A binder for this site on an SRPBCC family protein from Actinomycetes had to match three kinds of surface at once: a proline- and glycine-rich loop, whose polar groups lie in its backbone, a set of helical leucines, and a charged, largely basic patch. All structures here were computed, and each outcome reflects a prediction about the interface rather than a measured affinity.

Target sequence: MAGVTVERTVRCTPEEFLALVMDAERYAKIDDKLGHIDWVHRDGDVTQFKFRSRLPGLPGPAPKVVSRMRLTPGERVDIEYAPPPHNRLVRRLSTFAASFVCEPAEDGTKVTRSVEIGFPPALRWLAEPLLRRALRRDVEREIDGAKALLERRK

Starting minibinder (68 residues): PPPPMSEEEQEEEEEREMEEFIASMMEFLEELAERIREASSEGDPDAREEYFAFLLFYLIYLILILLP

Predicted complex (target, then binder):
Amino acid sequence: MAGVTVERTVRCTPEEFLALVMDAERYAKIDDKLGHIDWVHRDGDVTQFKFRSRLPGLPGPAPKVVSRMRLTPGERVDIEYAPPPHNRLVRRLSTFAASFVCEPAEDGTKVTRSVEIGFPPALRWLAEPLLRRALRRDVEREIDGAKALLERRK
Amino acid sequence: PPPPMSEEEQEEEEEREMEEFIASMMEFLEELAERIREASSEGDPDAREEYFAFLLFYLIYLILILLP
């Protein structure tokens, strides 16, 4: 299991931050883990989208993924693989869970971004050395990019 | 909305995507093998070790895909 949690204060409201997250095409411009997006479908507080994934520190090809984002307004977005029949290939190769949690702060919003990726035992012993620092660096860059984007208006 | 594809159509698309992914992985494995040979001839053990770790990862990845 490779996991990272990064926390930043962003000069925006929780609603503004989470709206950026729920807009997959916009978020993909700041998050390199999201490659080309094939489609996006939003139904209320749930967004699903299909994209070419990229794992930090692993330069080879990666499978397409359908992610499901669930918004809890003003509070958080939770992200997981969309359920079957989607993701039959990628579910054999990994587990995934991620979130954005927003808490009001005096200067804006405290955003906690978490990403957790699990690998089968056969891959785990290789994956942890290859991903250990790369994933943290990538998530820090992602959140700093989101912060820069949202604060540029202010 | 998600595509209104039948279960059969979705299975066919997933099979096509799997075949494309496997082909891409085989190309990448060939590239890694070449990079390992280059790193060996240049006497760069750090690069060779890194490329070999990638090679093992993607080989196991391929094996996991091919198992029922």

Binder helix 1 paired glutamates with target Lys50, Lys64 and Arg88 and lay along the target loop around Pro61. Helix 2 met the same loop and target Leu93, Leu123, Leu126 and Leu130. Each mutant was made from, and compared with, the best design so far, called the template.

## Mutant 1

F28Y, in helix 1, was predicted to improve binding and was carried forward. Tyrosine covered target Pro59, Gly60 and Pro61 as phenylalanine had, while helix 2 lost some packing on target Leu58 and Leu130. The added hydroxyl made no evident hydrogen bond, so the contacts did not explain the gain.

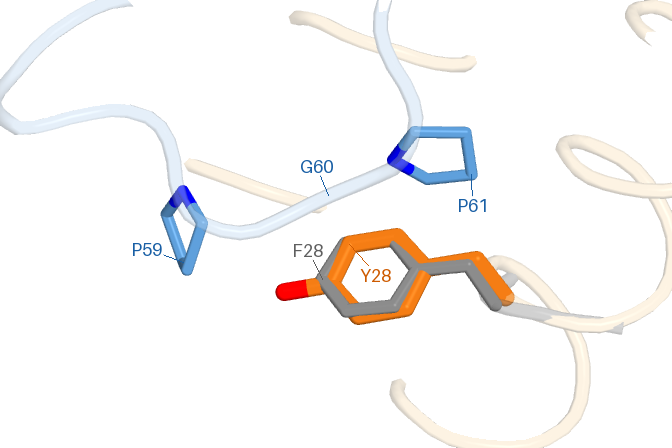
F28Y beside target Pro59, Gly60 and Pro61, with the old side chain gray, the new one orange and target residues blue. Only one of the repeated predictions is pictured each time, with dashes for its possible hydrogen bonds; the text follows the consensus of the predictions, so the two can differ.

## Mutant 2

F54Y and I60F, both in helix 2, were together predicted to be harmless, and the template was retained. Binder Tyr54 preserved the packing on target Pro59 and Leu130. The bulkier Phe60 kept target Leu123 but lost Ala122, so its ring found no new partner.

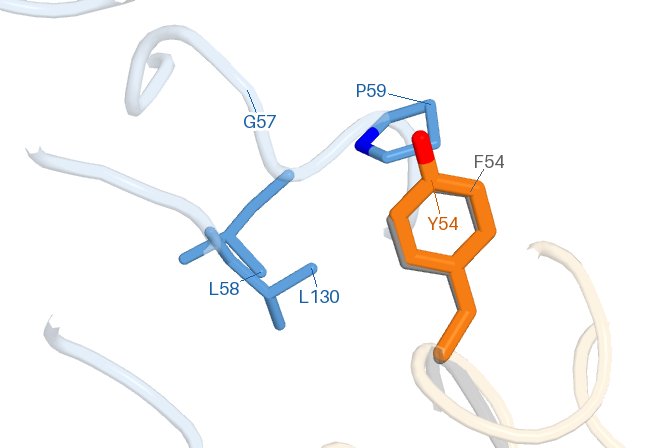
F54Y near target Leu58, Pro59 and Leu130.

## Mutant 3

The calculation was indifferent to I65D, in helix 2, which was not kept. Isoleucine had touched target Leu89 and Leu93 and hydrogen-bonded through its backbone to Arg92, whereas aspartate had no lasting partner. The binder shifted, and new contacts from its Phe52 and Ala53 may have compensated.

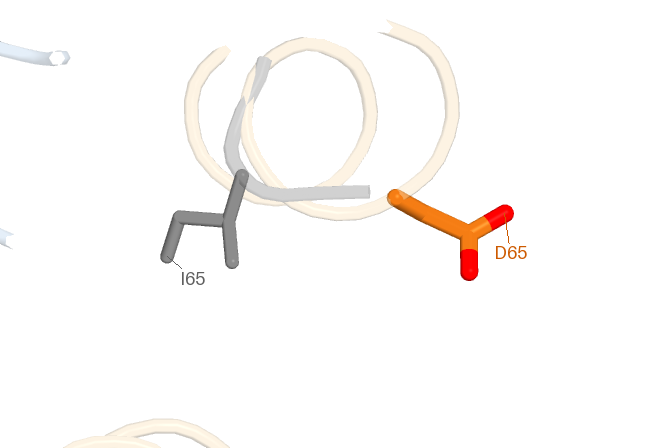
I65D, with the old binder laid onto the new pose.

## Mutant 4

F54L, in helix 2, was computed to be neutral and was set aside. Leucine reached target Pro59 and Leu130 just as phenylalanine had, suggesting that this nonpolar contact did not require an aromatic ring.

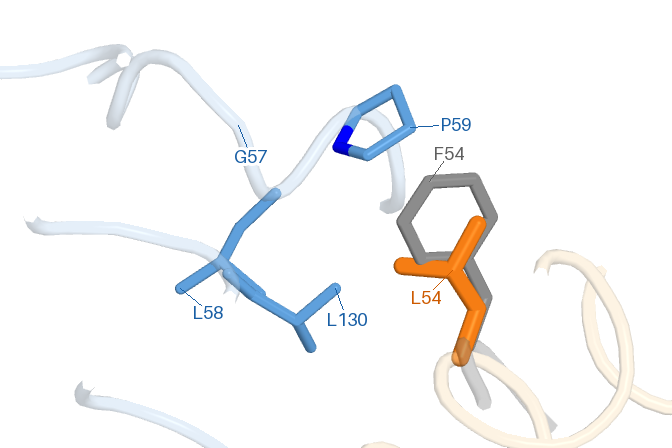
F54L beside target Leu58, Pro59 and Leu130.

## Mutant 5

Combining P1W with F54L left predicted binding about the same, and the template stood. In the binder's N-terminal loop, tryptophan reached target His41 where proline had made no steady contact, and binder Leu54 again preserved the old packing. The backbone bond from binder Ile65 to target Arg92 disappeared, possibly offsetting any gain.

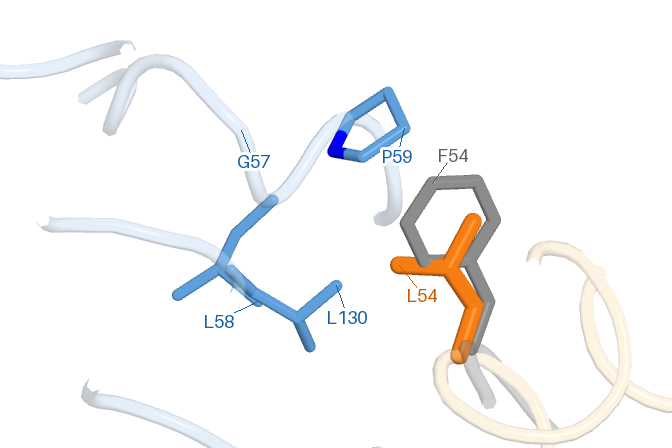
The F54L edit with target Gly57, Leu58, Pro59 and Leu130.

## Mutant 6

The helix 2 pair L56E and L64A was disfavored by the calculation and discarded. Binder Glu56 kept target Leu126 but lost Trp125. Binder Ala64 retained the backbone bond to target Arg92 but no longer reached Leu93 or Leu123. Both edits removed nonpolar surface from a hydrophobic patch, so either could have been responsible.

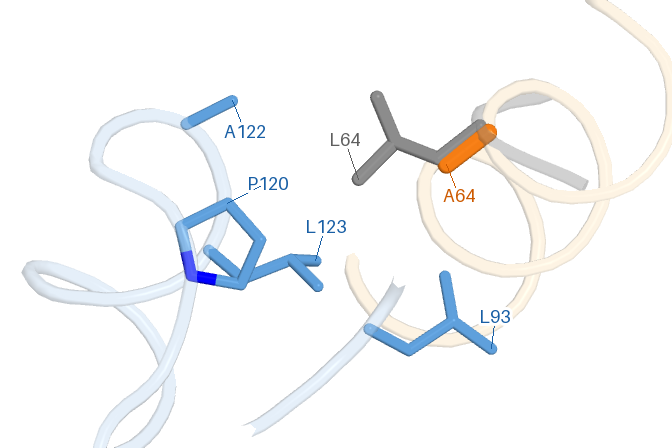
L64A among target Leu93, Pro120, Ala122 and Leu123.

## Mutant 7

P1W with E13Q was predicted to be neither helpful nor harmful, and neither edit was adopted. Binder Trp1 again rested on target His41. In helix 1, the salt bridge from binder Glu13 to target Lys50 gave way to a glancing glutamine contact, suggesting that this charge pair was dispensable or compensated.

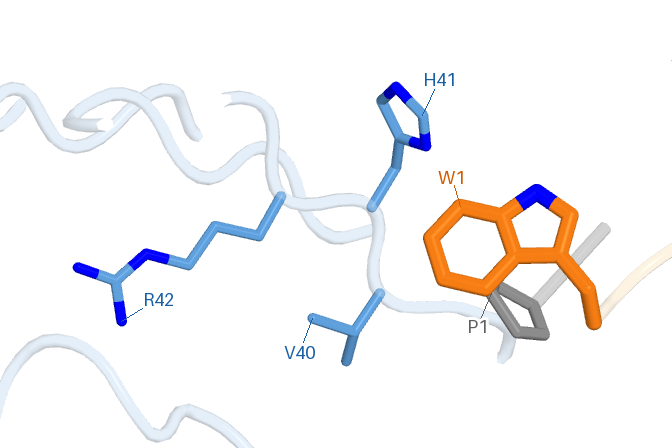
P1W near target Val40, His41 and Arg42.

## Mutant 8

A53M, in helix 2, made no appreciable difference to the calculation and was not retained. Alanine had only grazed target Leu126, and the longer methionine settled against it. Binder Leu56 and Phe57 already covered that leucine, which may have left little to gain.

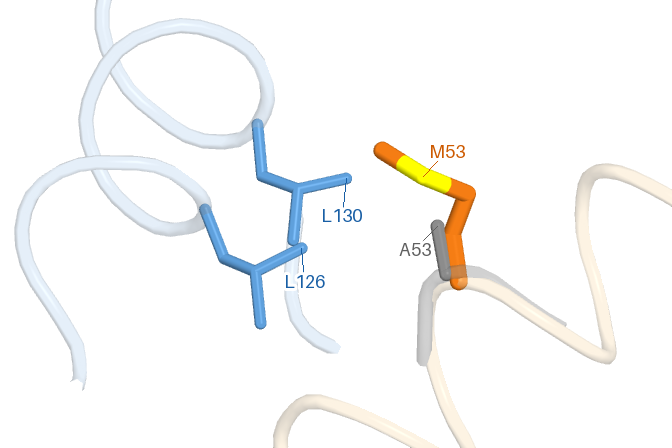
A53M beside target Leu126 and Leu130.

## Mutant 9

Together, F57Y and L64K in helix 2 were predicted to impair binding and were dropped. Binder Tyr57 kept target Leu58, Leu123, Leu126 and Ala127 but lost Phe119. Binder Lys64 kept its backbone bond but exchanged target Leu93 and Leu123 for Pro120. Placing a charge among leucines was a plausible cost, although the edits were not separated.

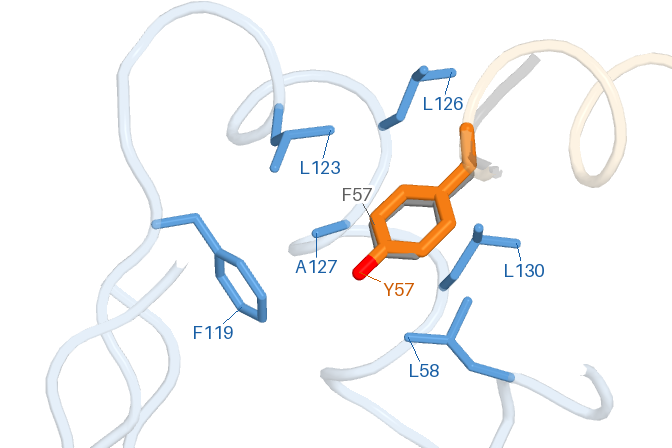
F57Y among target Leu58, Phe119, Leu123, Leu126 and Ala127.

## Mutant 10

L64V and L67E, late in helix 2, were computed to be harmless but did not displace the template. Both positions kept their bonds to target Arg92, which used the binder's backbone and so needed no particular side chain. Binder Val64 lost target Leu123 but held Leu93, suggesting that a smaller branched hydrophobe could suffice.

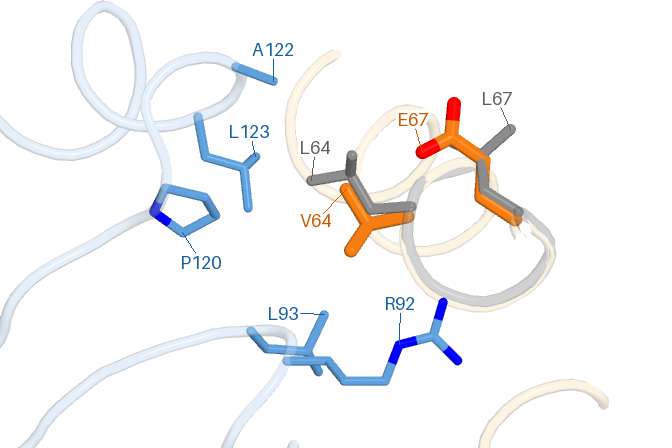
L64V and L67E with target Arg92, Leu93 and Leu123.

## Mutant 11

The mutant carrying Q10V and P68L was expected to be a stronger binder and became the template. In helix 1, valine gave up glutamine's hydrogen bond to target His86 but stayed against Pro85 and His86. At the binder's C-terminus, leucine met target Arg92 and Leu93, where proline had no stable contact. Binder Tyr58 also gained a hydrogen bond to the target Pro61 backbone, while binder Leu64 released target Arg92 and Leu93. Either new nonpolar side chain could have supplied the benefit.

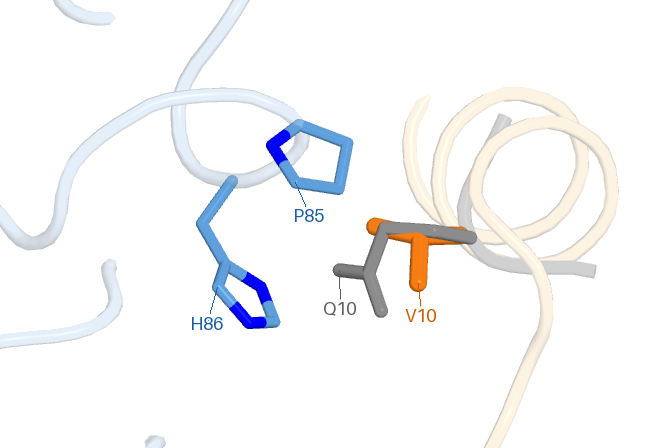
Q10V beside target Pro85 and His86.

## Mutant 12

F57W, in helix 2, was computed to be unfavorable and was rejected. Phenylalanine had nestled among target Leu58, Leu123, Leu126, Ala127 and Leu130. Tryptophan instead lay along target Pro59 to Pro61, hydrogen-bonding to the Pro59 backbone, and the binder moved. The indole was probably too large for the leucine-lined pocket.

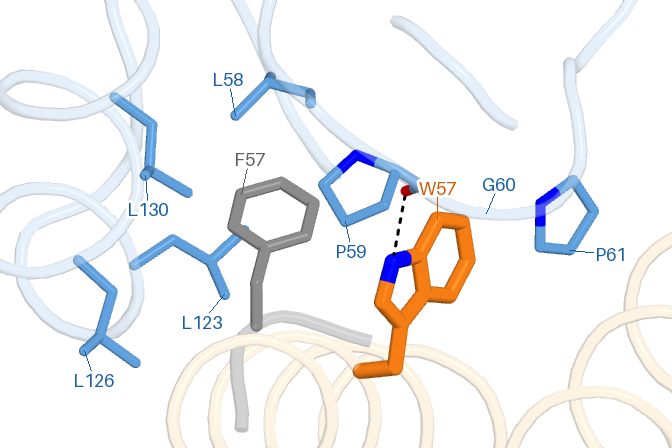
F57W with target Leu58 to Pro61, Leu123, Leu126 and Leu130.

## Mutant 13

The calculation strongly disfavored E14W with Y58I, so the template stayed. In helix 1, binder Glu14 had touched target His86 and hydrogen-bonded to the backbone of Asn87 and Arg88, whereas tryptophan merely leaned on Arg88. In helix 2, binder Tyr58 had bonded to the backbone of target Gly60 and Pro61, a loop that isoleucine scarcely reached. Losing these polar anchors probably explained the large penalty, in unknown shares.

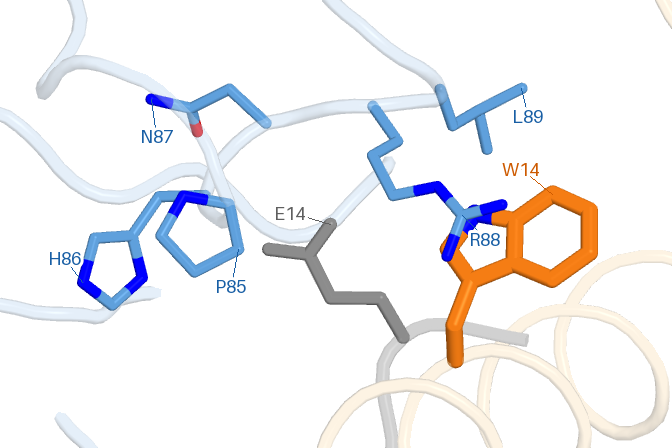
E14W beside target Pro85 to Leu89.

## Mutant 14

S24W, in helix 1, was predicted to leave binding essentially unchanged and was not kept. Tryptophan maintained serine's contact with target Pro61 and added Arg52, while binder Phe57 lost target Leu130. The position appeared to have room for bulk without rewarding it.

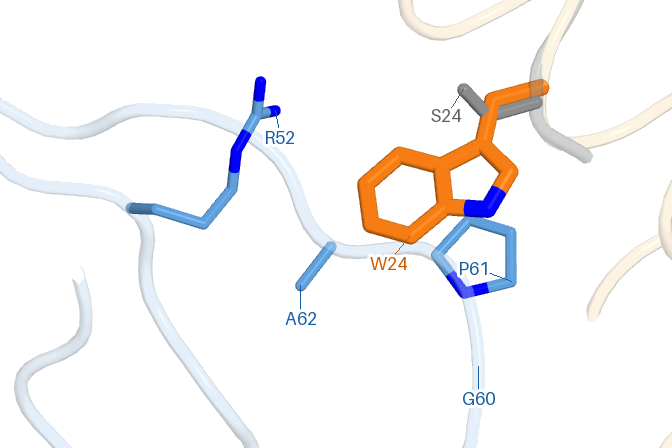
S24W near target Arg52, Gly60, Pro61 and Ala62.

## Mutant 15

F21L with F57Y was favored by the calculation, and both edits entered the template. In helix 1, leucine preserved the packing on target Pro61, Ala62 and Pro63. Binder Tyr57 held target Leu58, Leu123 and Ala127 but lost Leu126 and Leu130. Binder Met25, Tyr58 and Leu64 gained target Pro61, Leu58 and Leu93, respectively, although other contacts lapsed. Repacking may thus have produced the gain. F57Y had fared differently beside L64K on an earlier template, so its own contribution remained unresolved.

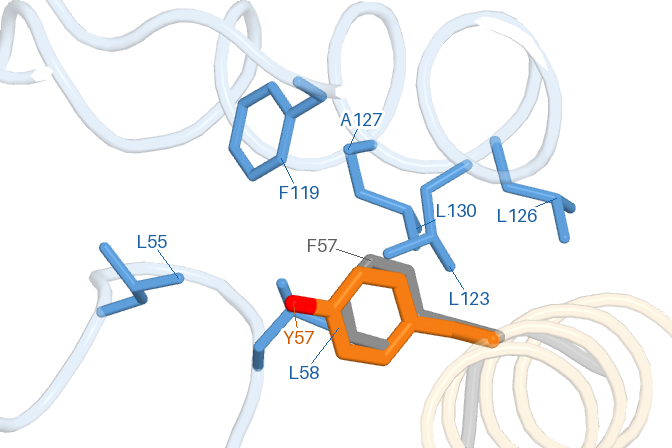
F57Y among target Leu58, Leu123, Leu126, Ala127 and Leu130.

## Mutant 16

P3A with M26E was predicted to be very harmful and was discarded. Neither position, in the N-terminal loop and helix 1 respectively, touched the target consistently before or after. Nevertheless, the binder shifted, and its Tyr57 traded packing on target Leu58 and Leu123 for hydrogen bonds to the loop backbone. The new charge may have disturbed the binder's own helix packing, but a role for P3A could not be excluded.

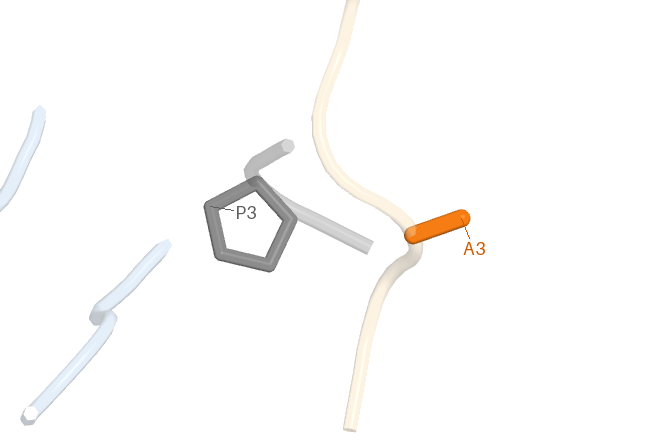
P3A, with the old binder superimposed on the new pose.

## Mutant 17

E11H and A53T were jointly computed to be neutral, leaving the template in place. In helix 1, histidine turned a marginal contact with target Arg88 into packing and a hydrogen bond. In helix 2, threonine met target Leu130, which alanine had only brushed. As with A53M, closer contact brought no predicted advantage.

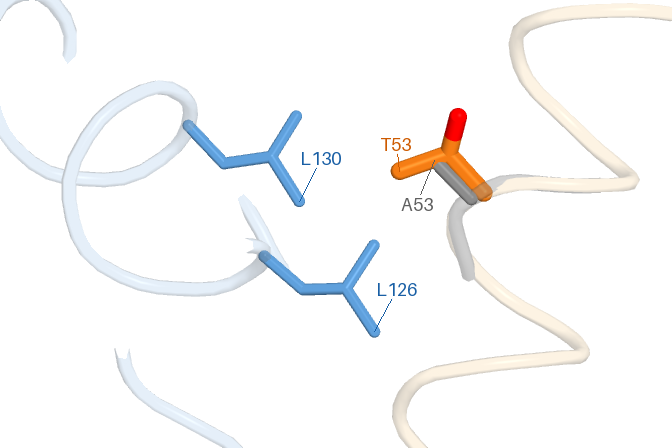
A53T beside target Leu126 and Leu130.

## Mutant 18

With E13Q and Y61L, the mutant was expected to bind about as well as the template and was not adopted. Binder Gln13 replaced the salt bridge to target Lys50 with a hydrogen bond. In helix 2, binder Leu61 kept target Leu123 but lost Leu93, which binder Ile65 picked up, perhaps in compensation.

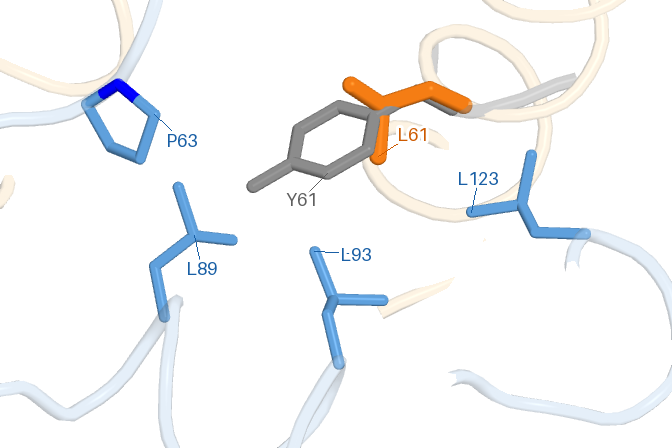
Y61L among target Pro63, Leu89, Leu93 and Leu123.

## Mutant 19

S40A, in helix 1, was predicted to impair binding severely and was rejected. Neither serine nor alanine had a persistent target contact, yet binder Tyr57 lost target Leu123 and Ala127, and binder Tyr58 lost its packing on target Leu58. The effect was evidently indirect, and the serine hydroxyl may have helped to position the binder's helices.

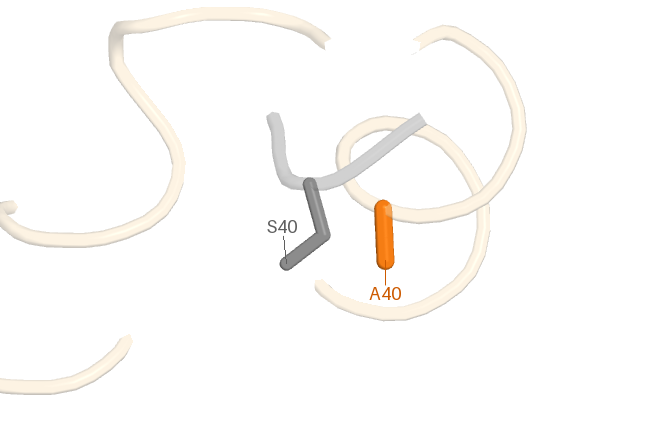
Close-up of the S40A edit.

## What the target wanted

The best design carried Q10V, F21L, F28Y, F57Y and P68L, and was expected to be a far stronger binder than the starting design, with a confidently predicted interface.

Final sequence: PPPPMSEEEVEEEEEREMEELIASMMEYLEELAERIREASSEGDPDAREEYFAFLLYYLIYLILILLL

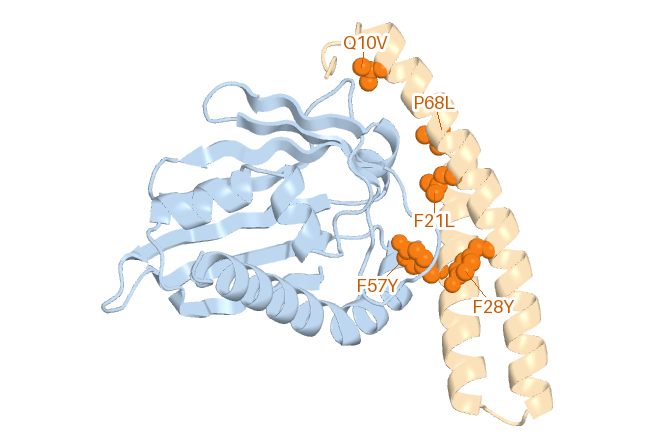
The final complex, with the target pale blue, the binder pale orange and side chains that differ from the start as orange spheres.

Against the target's leucines, the predictions favored a largely nonpolar face formed by binder positions 54, 56, 57, 60, 61 and 64. Position 57 accommodated phenylalanine or, in the final context, tyrosine. Position 64 accepted leucine or valine, and positions 54 and 61 did not need a ring. Binder Leu21 and Tyr28 covered the target's proline-rich loop, while binder Val10 and Leu68, favored as a pair, supplied nonpolar contacts toward either end of the chain.

Among polar contacts, the predictions favored keeping binder Glu14 and Tyr58, which hydrogen-bonded to the target backbone, although they were only replaced together. The salt bridge from binder Glu13 appeared to matter less, and those from Glu17 went untested. Extra bulk at binder positions 1, 24 and 53 earned nothing.

The predictions argued against tryptophan at binder position 57 and against the pairs of edits that put alanine or lysine at position 64. They also favored leaving binder Ser40 and the Pro3/Met26 pair alone, since edits there carried large penalties despite having no steady contact with the target.